# Designing a minibinder against a DNA-directed RNA polymerase subunit

The target is a DNA-directed RNA polymerase subunit from Sordariomycetes.

Target sequence: MFFLYNMERRVTLHPSYFGRNMHELVTSKLLKDVEGTCAGSYYIISIMDTFDISEGRILPSSGLAEFTVGYRAVVWRPFKGETVDAVVYSINPQGFFAQAGPLRLFVSAHLIPSDIKWDPNATPPQFTNNEDTVIEPGTHVRVKIIGTRTEVGEMWAIGSIKEDYLGLVRSSEPRASKTSEAEADEAKSDETMADESESVATESVTLADEAESVATLAGESESDVTMADESMADGA

Starting binder: DDEEYEELIIYLLELPEYYLQFYVAPDDGELERRLRESLEEVKSYSVGSESERLKNQIIKMTERMIERVRRRRRQQ

Predicted starting complex, target first:
Amino acid sequence: MFFLYNMERRVTLHPSYFGRNMHELVTSKLLKDVEGTCAGSYYIISIMDTFDISEGRILPSSGLAEFTVGYRAVVWRPFKGETVDAVVYSINPQGFFAQAGPLRLFVSAHLIPSDIKWDPNATPPQFTNNEDTVIEPGTHVRVKIIGTRTEVGEMWAIGSIKEDYLGLVRSSEPRASKTSEAEADEAKSDETMADESESVATESVTLADEAESVATLAGESESDVTMADESMADGA
Amino acid sequence: DDEEYEELIIYLLELPEYYLQFYVAPDDGELERRLRESLEEVKSYSVGSESERLKNQIIKMTERMIERVRRRRRQQ
């Protein structure tokens, strides 16, 4: 979900810029430093406005001029129940990893429709229903967020593709009226993988409710999964 | 007037998901095209003087995003 946040940041400039277009230079440095970065539990999309730029002070240790800048930015935070479009980048028998912009997602095999099975003998190994559906690195999927976790510089979530509107997508028309683009493979993109959802979705919600151990699930994967124990509710 | 301001706030809160991609994904020109469509949509809003500041901020934001995407493509 997108939000408007009022924030504050210290910006440093070389003192040779002191006394000229300082506000413009400070603002330009701020934009370069923070736009497109993860700040705890949220991602900074763009700065809307800056305000309350302090007077510069010289830092004794570095000789740089330091300014404190207030700013307002559009940010994005992942929430439970939100649907995002992601690209699969890693897969194993326990599930797959995907990325939606700055957000890294894990989808457990239990949160994949039951007709889509792990096939270790395929090249590459994949989840497939032996029809039109293949989930492998590079596959575009629509994922529902069922649990989130944040650590410094990284955003993680547990996702599900176990509902009719979820799973394999292909590039065609944008049809996300709420938050996301849909990528559908041909007219058959929703042929089989959309048929089941309800009972397993309930089970998935139960897993998500234990999502404070999402780091444990992400820790099962041997990749970069060290999620901090930080609270996901950082903005208030 | 307050309705216009609230509609601009809702616009920002309901941004399309491709706003997540402009910093992290390789660009194939589709992102720039979508951002330019959003820019034209915002420019088409008729708002009163009190909402004009917010409208201009959204325009500036979108223009910076477009320029950043274009710069990234030139570096490919």

All structures and binding outcomes here are computed predictions, and none comes from an experiment.

## L13N/L15N

Q: What does L13N/L15N do to the starting design?

A: The modelled interface deteriorates sharply, and the binder cannot be placed reliably. Leu13 and Leu15, in its first helix, originally rest against target Phe3 and Phe2, respectively. Polar asparagines probably suit these aromatic neighbours poorly.

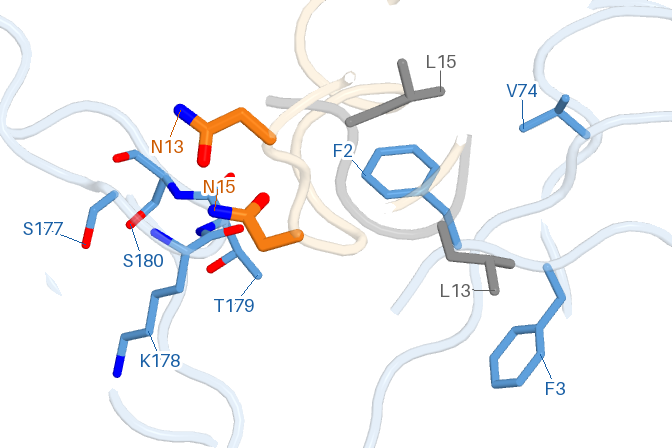
L13N/L15N near target Phe2 and Phe3, with old side chains gray, new ones orange and target residues blue. In every panel, a dashed line is a polar contact in that particular model; some don't hold up in repeat predictions, and the text doesn't count them.

## E17S/L20Y

Q: How does E17S/L20Y compare with the start?

A: It is predicted to bind far more weakly, with no dependable placement. Binder Glu17 originally touches target Val84 and hydrogen-bonds to the Asp85 backbone, while binder Leu20 lies against target Phe2 and Trp76. Serine may be too short, or tyrosine too bulky.

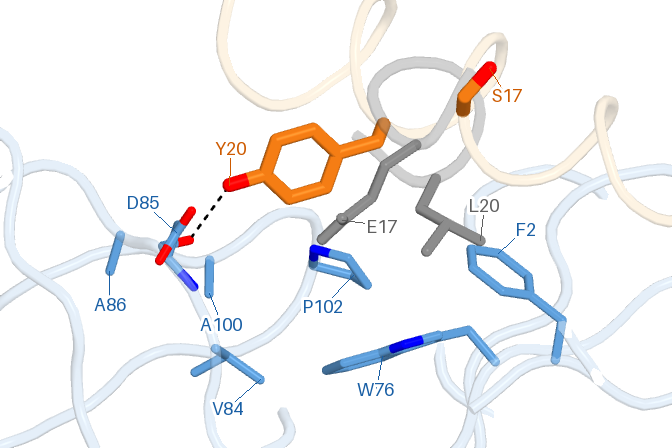
E17S/L20Y with target Phe2, Trp76, Val84 and Asp85.

## Y5Q/L20W/F22W

Q: What comes of Y5Q/L20W/F22W?

A: The modelled interface deteriorates, leaving the binder's position uncertain. Its Tyr5 has no lasting contact to lose, but Leu20 meets target Phe2 and Trp76, and Phe22 meets target Ile45. Tryptophans may crowd these sites. The starting design remains the current lead.

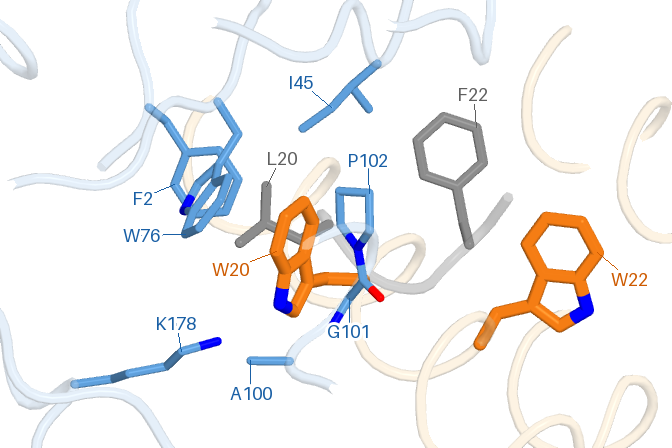
L20W and F22W with target Phe2, Ile45 and Trp76.

## L13V/P16G

Q: What happens with L13V/P16G?

A: Predicted binding is tighter, and this becomes the current lead. Binder position 13 trades target Phe3 for Phe2 and Met193, while Gly16 only grazes target Phe2 and Ile45. As the binder resettles, its Tyr19 reaches target Ile45, Leu20 reaches Gly101, and Tyr23 hydrogen-bonds to the Gly36 backbone, though Leu12 leaves target Leu4. Valine keeps position 13 hydrophobic, and removing proline may relax the helix, but neither swap is tested alone.

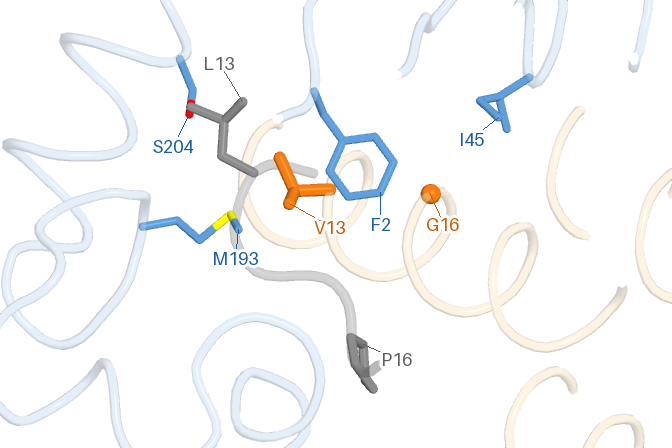
L13V/P16G with target Phe2, Ile45 and Met193.

## L20F/R64M

Q: How does L20F/R64M fare against the current lead?

A: It is expected to bind much more weakly, and no trustworthy arrangement emerges. In the lead, Arg64 of the binder's third helix touches target Leu31, forms a salt bridge with Glu35, and hydrogen-bonds to Ser46 and the Ile47 backbone. Methionine cannot replace those polar bonds. Phenylalanine may also fit poorly where binder Leu20 meets target Phe2, Trp76 and Gly101.

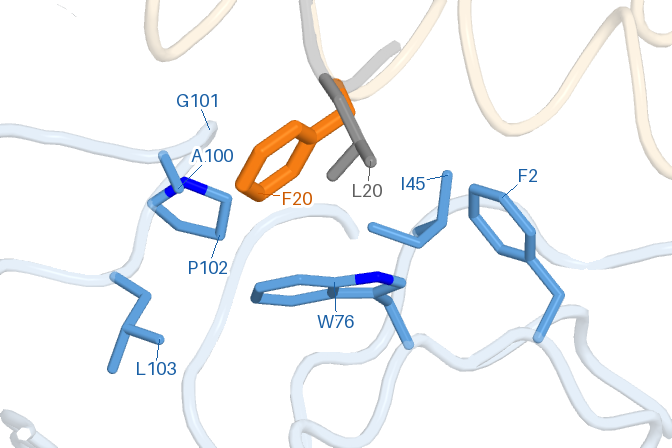
L20F with target Phe2, Trp76 and Gly101.

## Y19N/R64E

Q: What is the effect of Y19N/R64E?

A: The modelled interface deteriorates badly, with no clear binding position. Asparagine removes the binder ring that covers target Ile45. Glutamate at binder position 64 would bring a negative charge toward target Glu35, plausibly turning attraction into repulsion.

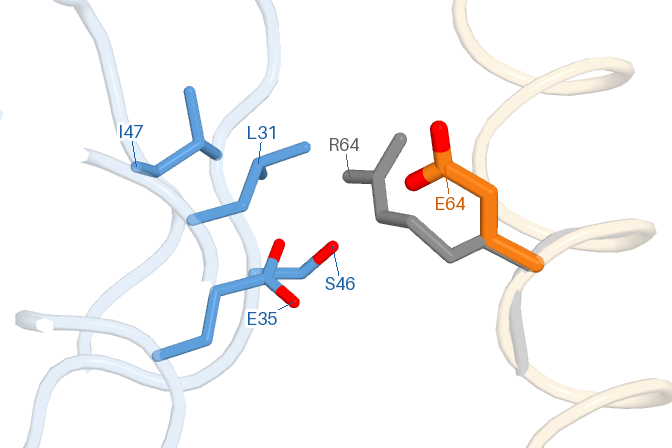
R64E with target Leu31, Glu35, Ser46 and Ile47.

## E14K/R68Q

Q: Where does E14K/R68Q leave the design?

A: Predicted binding is far weaker. Binder position 14 has no regular partner before or after. Binder Arg68 only brushes target Glu35 and Ile45, whereas Gln68 hydrogen-bonds to Glu35 in an altered placement. Losing positive charge near Glu35 may hurt, but these contacts do not explain so large a drop.

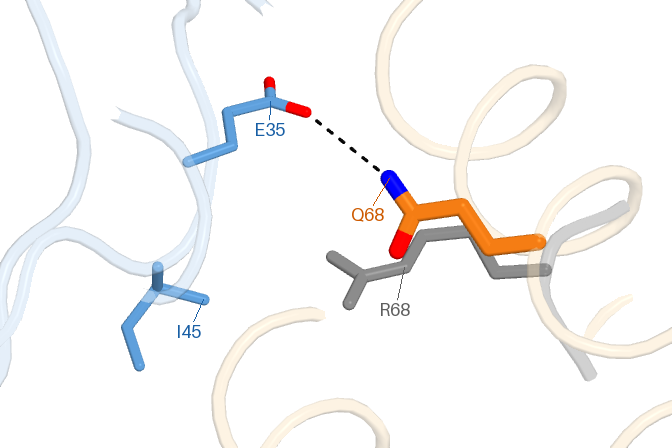
R68Q with target Glu35 and Ile45.

## L20M/R64H

Q: What follows from L20M/R64H?

A: The binder is predicted to bind much more weakly and cannot be positioned with any certainty. Methionine is hydrophobic but lacks the branched shape that Leu20 presents to target Phe2, Trp76 and Gly101. Histidine, shorter than arginine and mostly neutral, probably cannot bridge target Glu35, Ser46 and Ile47. Either swap could be responsible.

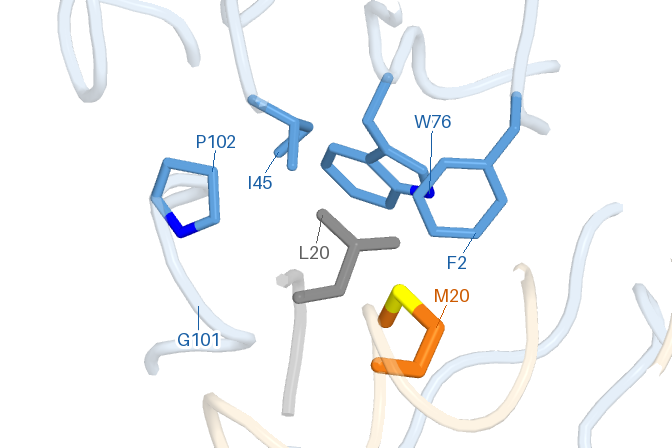
L20M with target Phe2, Trp76 and Gly101.

## I10Q/E17N/R68K

Q: What does I10Q/E17N/R68K bring?

A: The modelled interface improves, and all three swaps enter the current lead. The binder moves, and its position 10 skims target Thr179 instead of Met193. Binder Asn17 keeps the contact Glu17 has by now made with target Phe2, and Lys68 retains a positive charge in light contact with target Glu35. These small differences do not account for the gain.

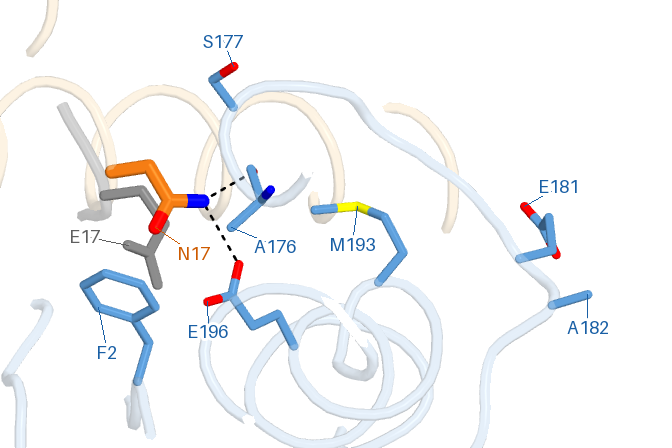
E17N with target Phe2, Ser177 and Glu181.

## Y5F/Y19F

Q: Does Y5F/Y19F make a difference?

A: Predicted binding is essentially unchanged, so the lead stays. Binder position 5 still has no stable partner. In the current lead, Tyr19 touches target Gly36 and Ile45 and hydrogen-bonds to the Gly36 backbone. Phe19 keeps only Ile45 as the binder repositions, suggesting that the ring matters more than the hydroxyl.

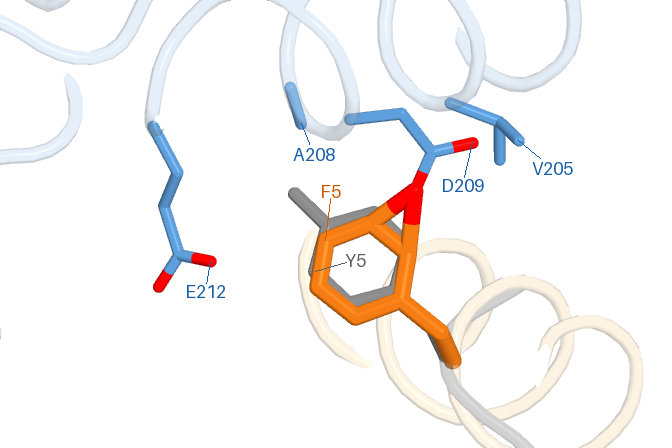
Y5F with target Val205, Ala208, Asp209 and Glu212.

## E6Y/Y19F

Q: And what about E6Y/Y19F?

A: The modelled interface holds about level, and neither swap is kept. Binder position 6 engages the target with neither side chain. The binder sits differently, and Phe19 touches both target Gly36 and Ile45 without the hydrogen bond, which again appears dispensable.

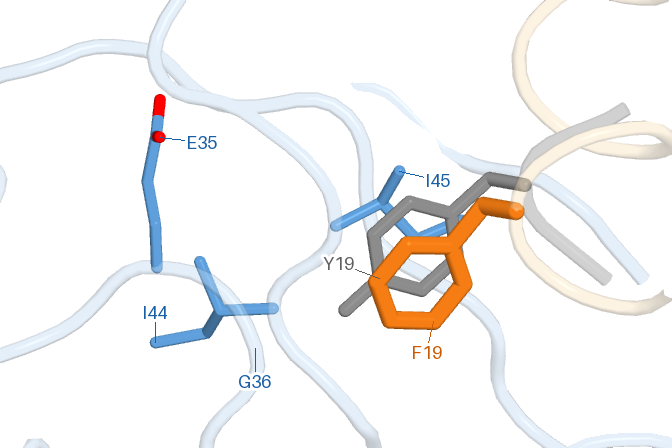
Y19F with target Gly36 and Ile45.

## E6R/A25S

Q: How does E6R/A25S turn out?

A: It is predicted to bind more tightly and takes over as the current lead. Neither binder position 6, in the first helix, nor 25, in a loop, holds a lasting contact before or after. The binder moves so that its Tyr19 meets target Ser46. Its Tyr19 and Tyr23 lose their hydrogen bonds to the target's Gly36 backbone, and its Met61 leaves target Val74. Any benefit seems indirect, since the contacts offer no clear reason.

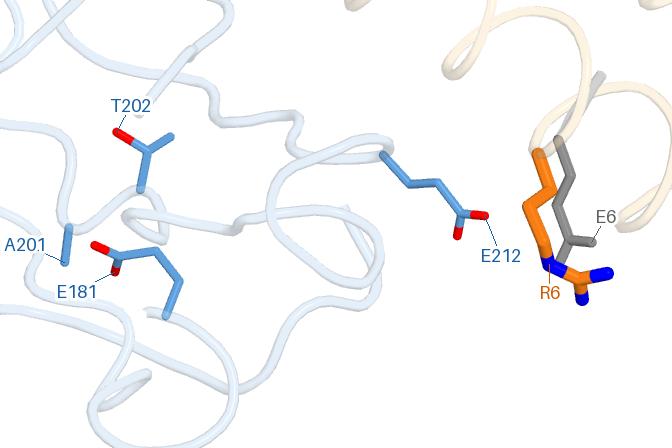
E6R with target Glu181, Ala201, Thr202 and Glu212.

## Q10E/L12I/R53E

Q: What results from Q10E/L12I/R53E?

A: Predicted binding stays about the same, and the lead is retained. Binder Ile12 preserves leucine's contacts with target Met48 and Val74, and Glu10 just reaches target Lys178. Binder Arg53 forms a salt bridge with target Asp49, whereas Glu53 sets like charges side by side. That bridge may be expendable, or its loss offset as the binder adjusts and Met61 regains target Val74.

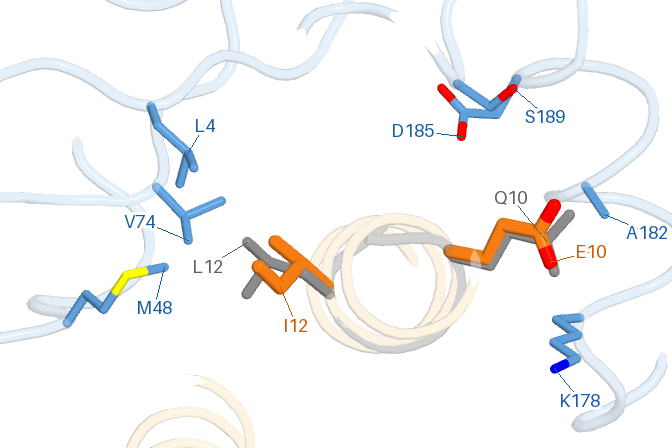
Q10E and L12I with target Met48, Val74 and Lys178.

## Y19L/L54M/K68R

Q: How does the design respond to Y19L/L54M/K68R?

A: The modelled interface deteriorates greatly. Binder Leu19 keeps target Ile45 but loses tyrosine's contact and hydrogen bond with Ser46. Binder Met54 gives up leucine's hold on target Met48. The salt bridge that binder Lys68 makes to target Glu35 in the current lead becomes a glancing contact with arginine. The displaced binder brings its Tyr23 against target Tyr43, which apparently cannot offset these losses.

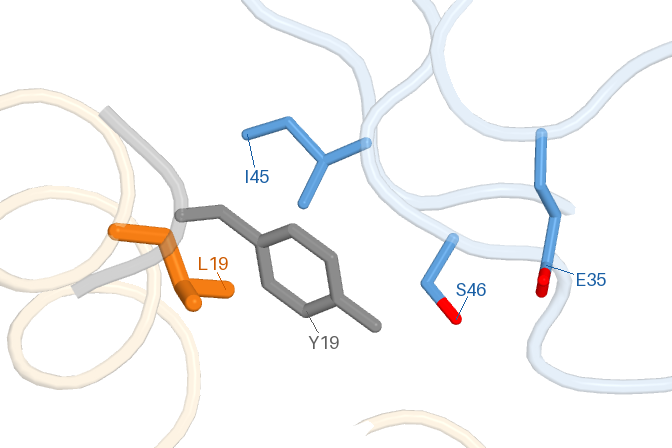
Y19L with target Glu35, Ile45 and Ser46.

## I9L/Q21I

Q: What does I9L/Q21I change?

A: Predicted binding becomes much weaker. Binder position 9 remains without a consistent partner. Ile21 touches target Pro174, where glutamine has no regular contact, and the repositioned binder brings its Leu12 against target Leu4. These added contacts leave the decline unexplained.

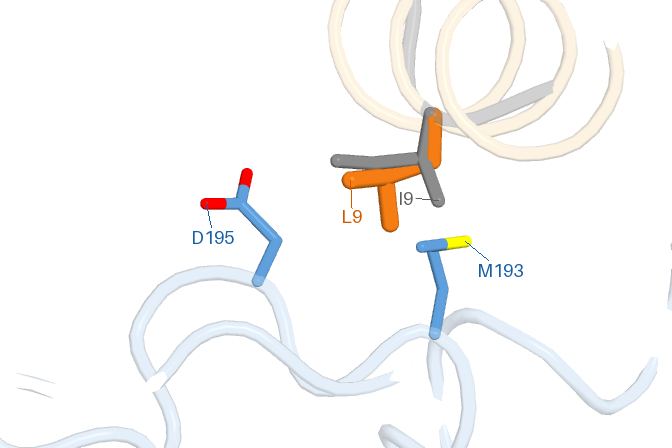
I9L with target Met193 and Asp195.

## Q21I/V69A

Q: How does Q21I/V69A perform?

A: It is predicted to bind more weakly than the current lead. Binder Ile21 again meets target Pro174, while position 69 stays out of contact. As the binder moves, its Leu12 trades target Val74 for Leu4, Asn17 reaches target Ser177, and Tyr19 leaves target Ser46 and hydrogen-bonds to Tyr43. Both trials with Ile21 lose ground, so it may favor a poorer placement, though it is never tested alone.

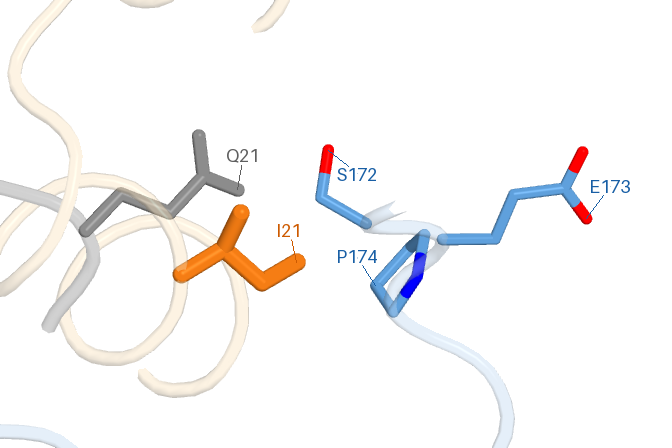
Q21I with target Ser172, Glu173 and Pro174.

## The final design

The best design overall comes from the E6R/A25S trial and carries E6R/I10Q/L13V/P16G/E17N/A25S/R68K. It is predicted to bind far more tightly than the start, with a confidently modelled interface.

Final binder: DDEEYRELIQYLVELGNYYLQFYVSPDDGELERRLRESLEEVKSYSVGSESERLKNQIIKMTERMIEKVRRRRRQQ

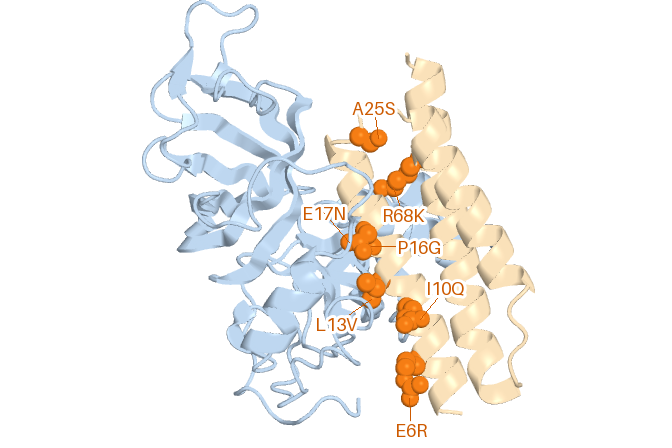
The final complex, with the target pale blue, the binder pale orange and side chains that differ from the start as orange spheres.

## What this target wants

The predictions favor a largely hydrophobic face on the binder's first helix. Leu12 covers target Met48 and Val74, and isoleucine appears tolerated there. Val13 and Asn17 meet target Phe2, Leu20 lies against Phe2, Trp76 and Gly101, Tyr23 against Gly101 and Pro102, and Val24 against Val87 and Gln99. Binder position 19 seems to need an aromatic ring over target Ile45.

On the third helix, the predictions favor nonpolar contact alongside positive charge. Binder Leu54 and Met61 meet target Met48, and Gln57 hydrogen-bonds to Asp49. Binder Arg64 ties together target Glu35, Ser46 and Ile47, with Lys68 also pairing with Glu35. The bridge from binder Arg53 to target Asp49 looks less important.

They disfavor replacing binder Leu20 or Arg64, removing the ring at 19, putting asparagine at 13 and 15, and using isoleucine at 21. Because every trial combines swaps, each of these preferences remains an inference.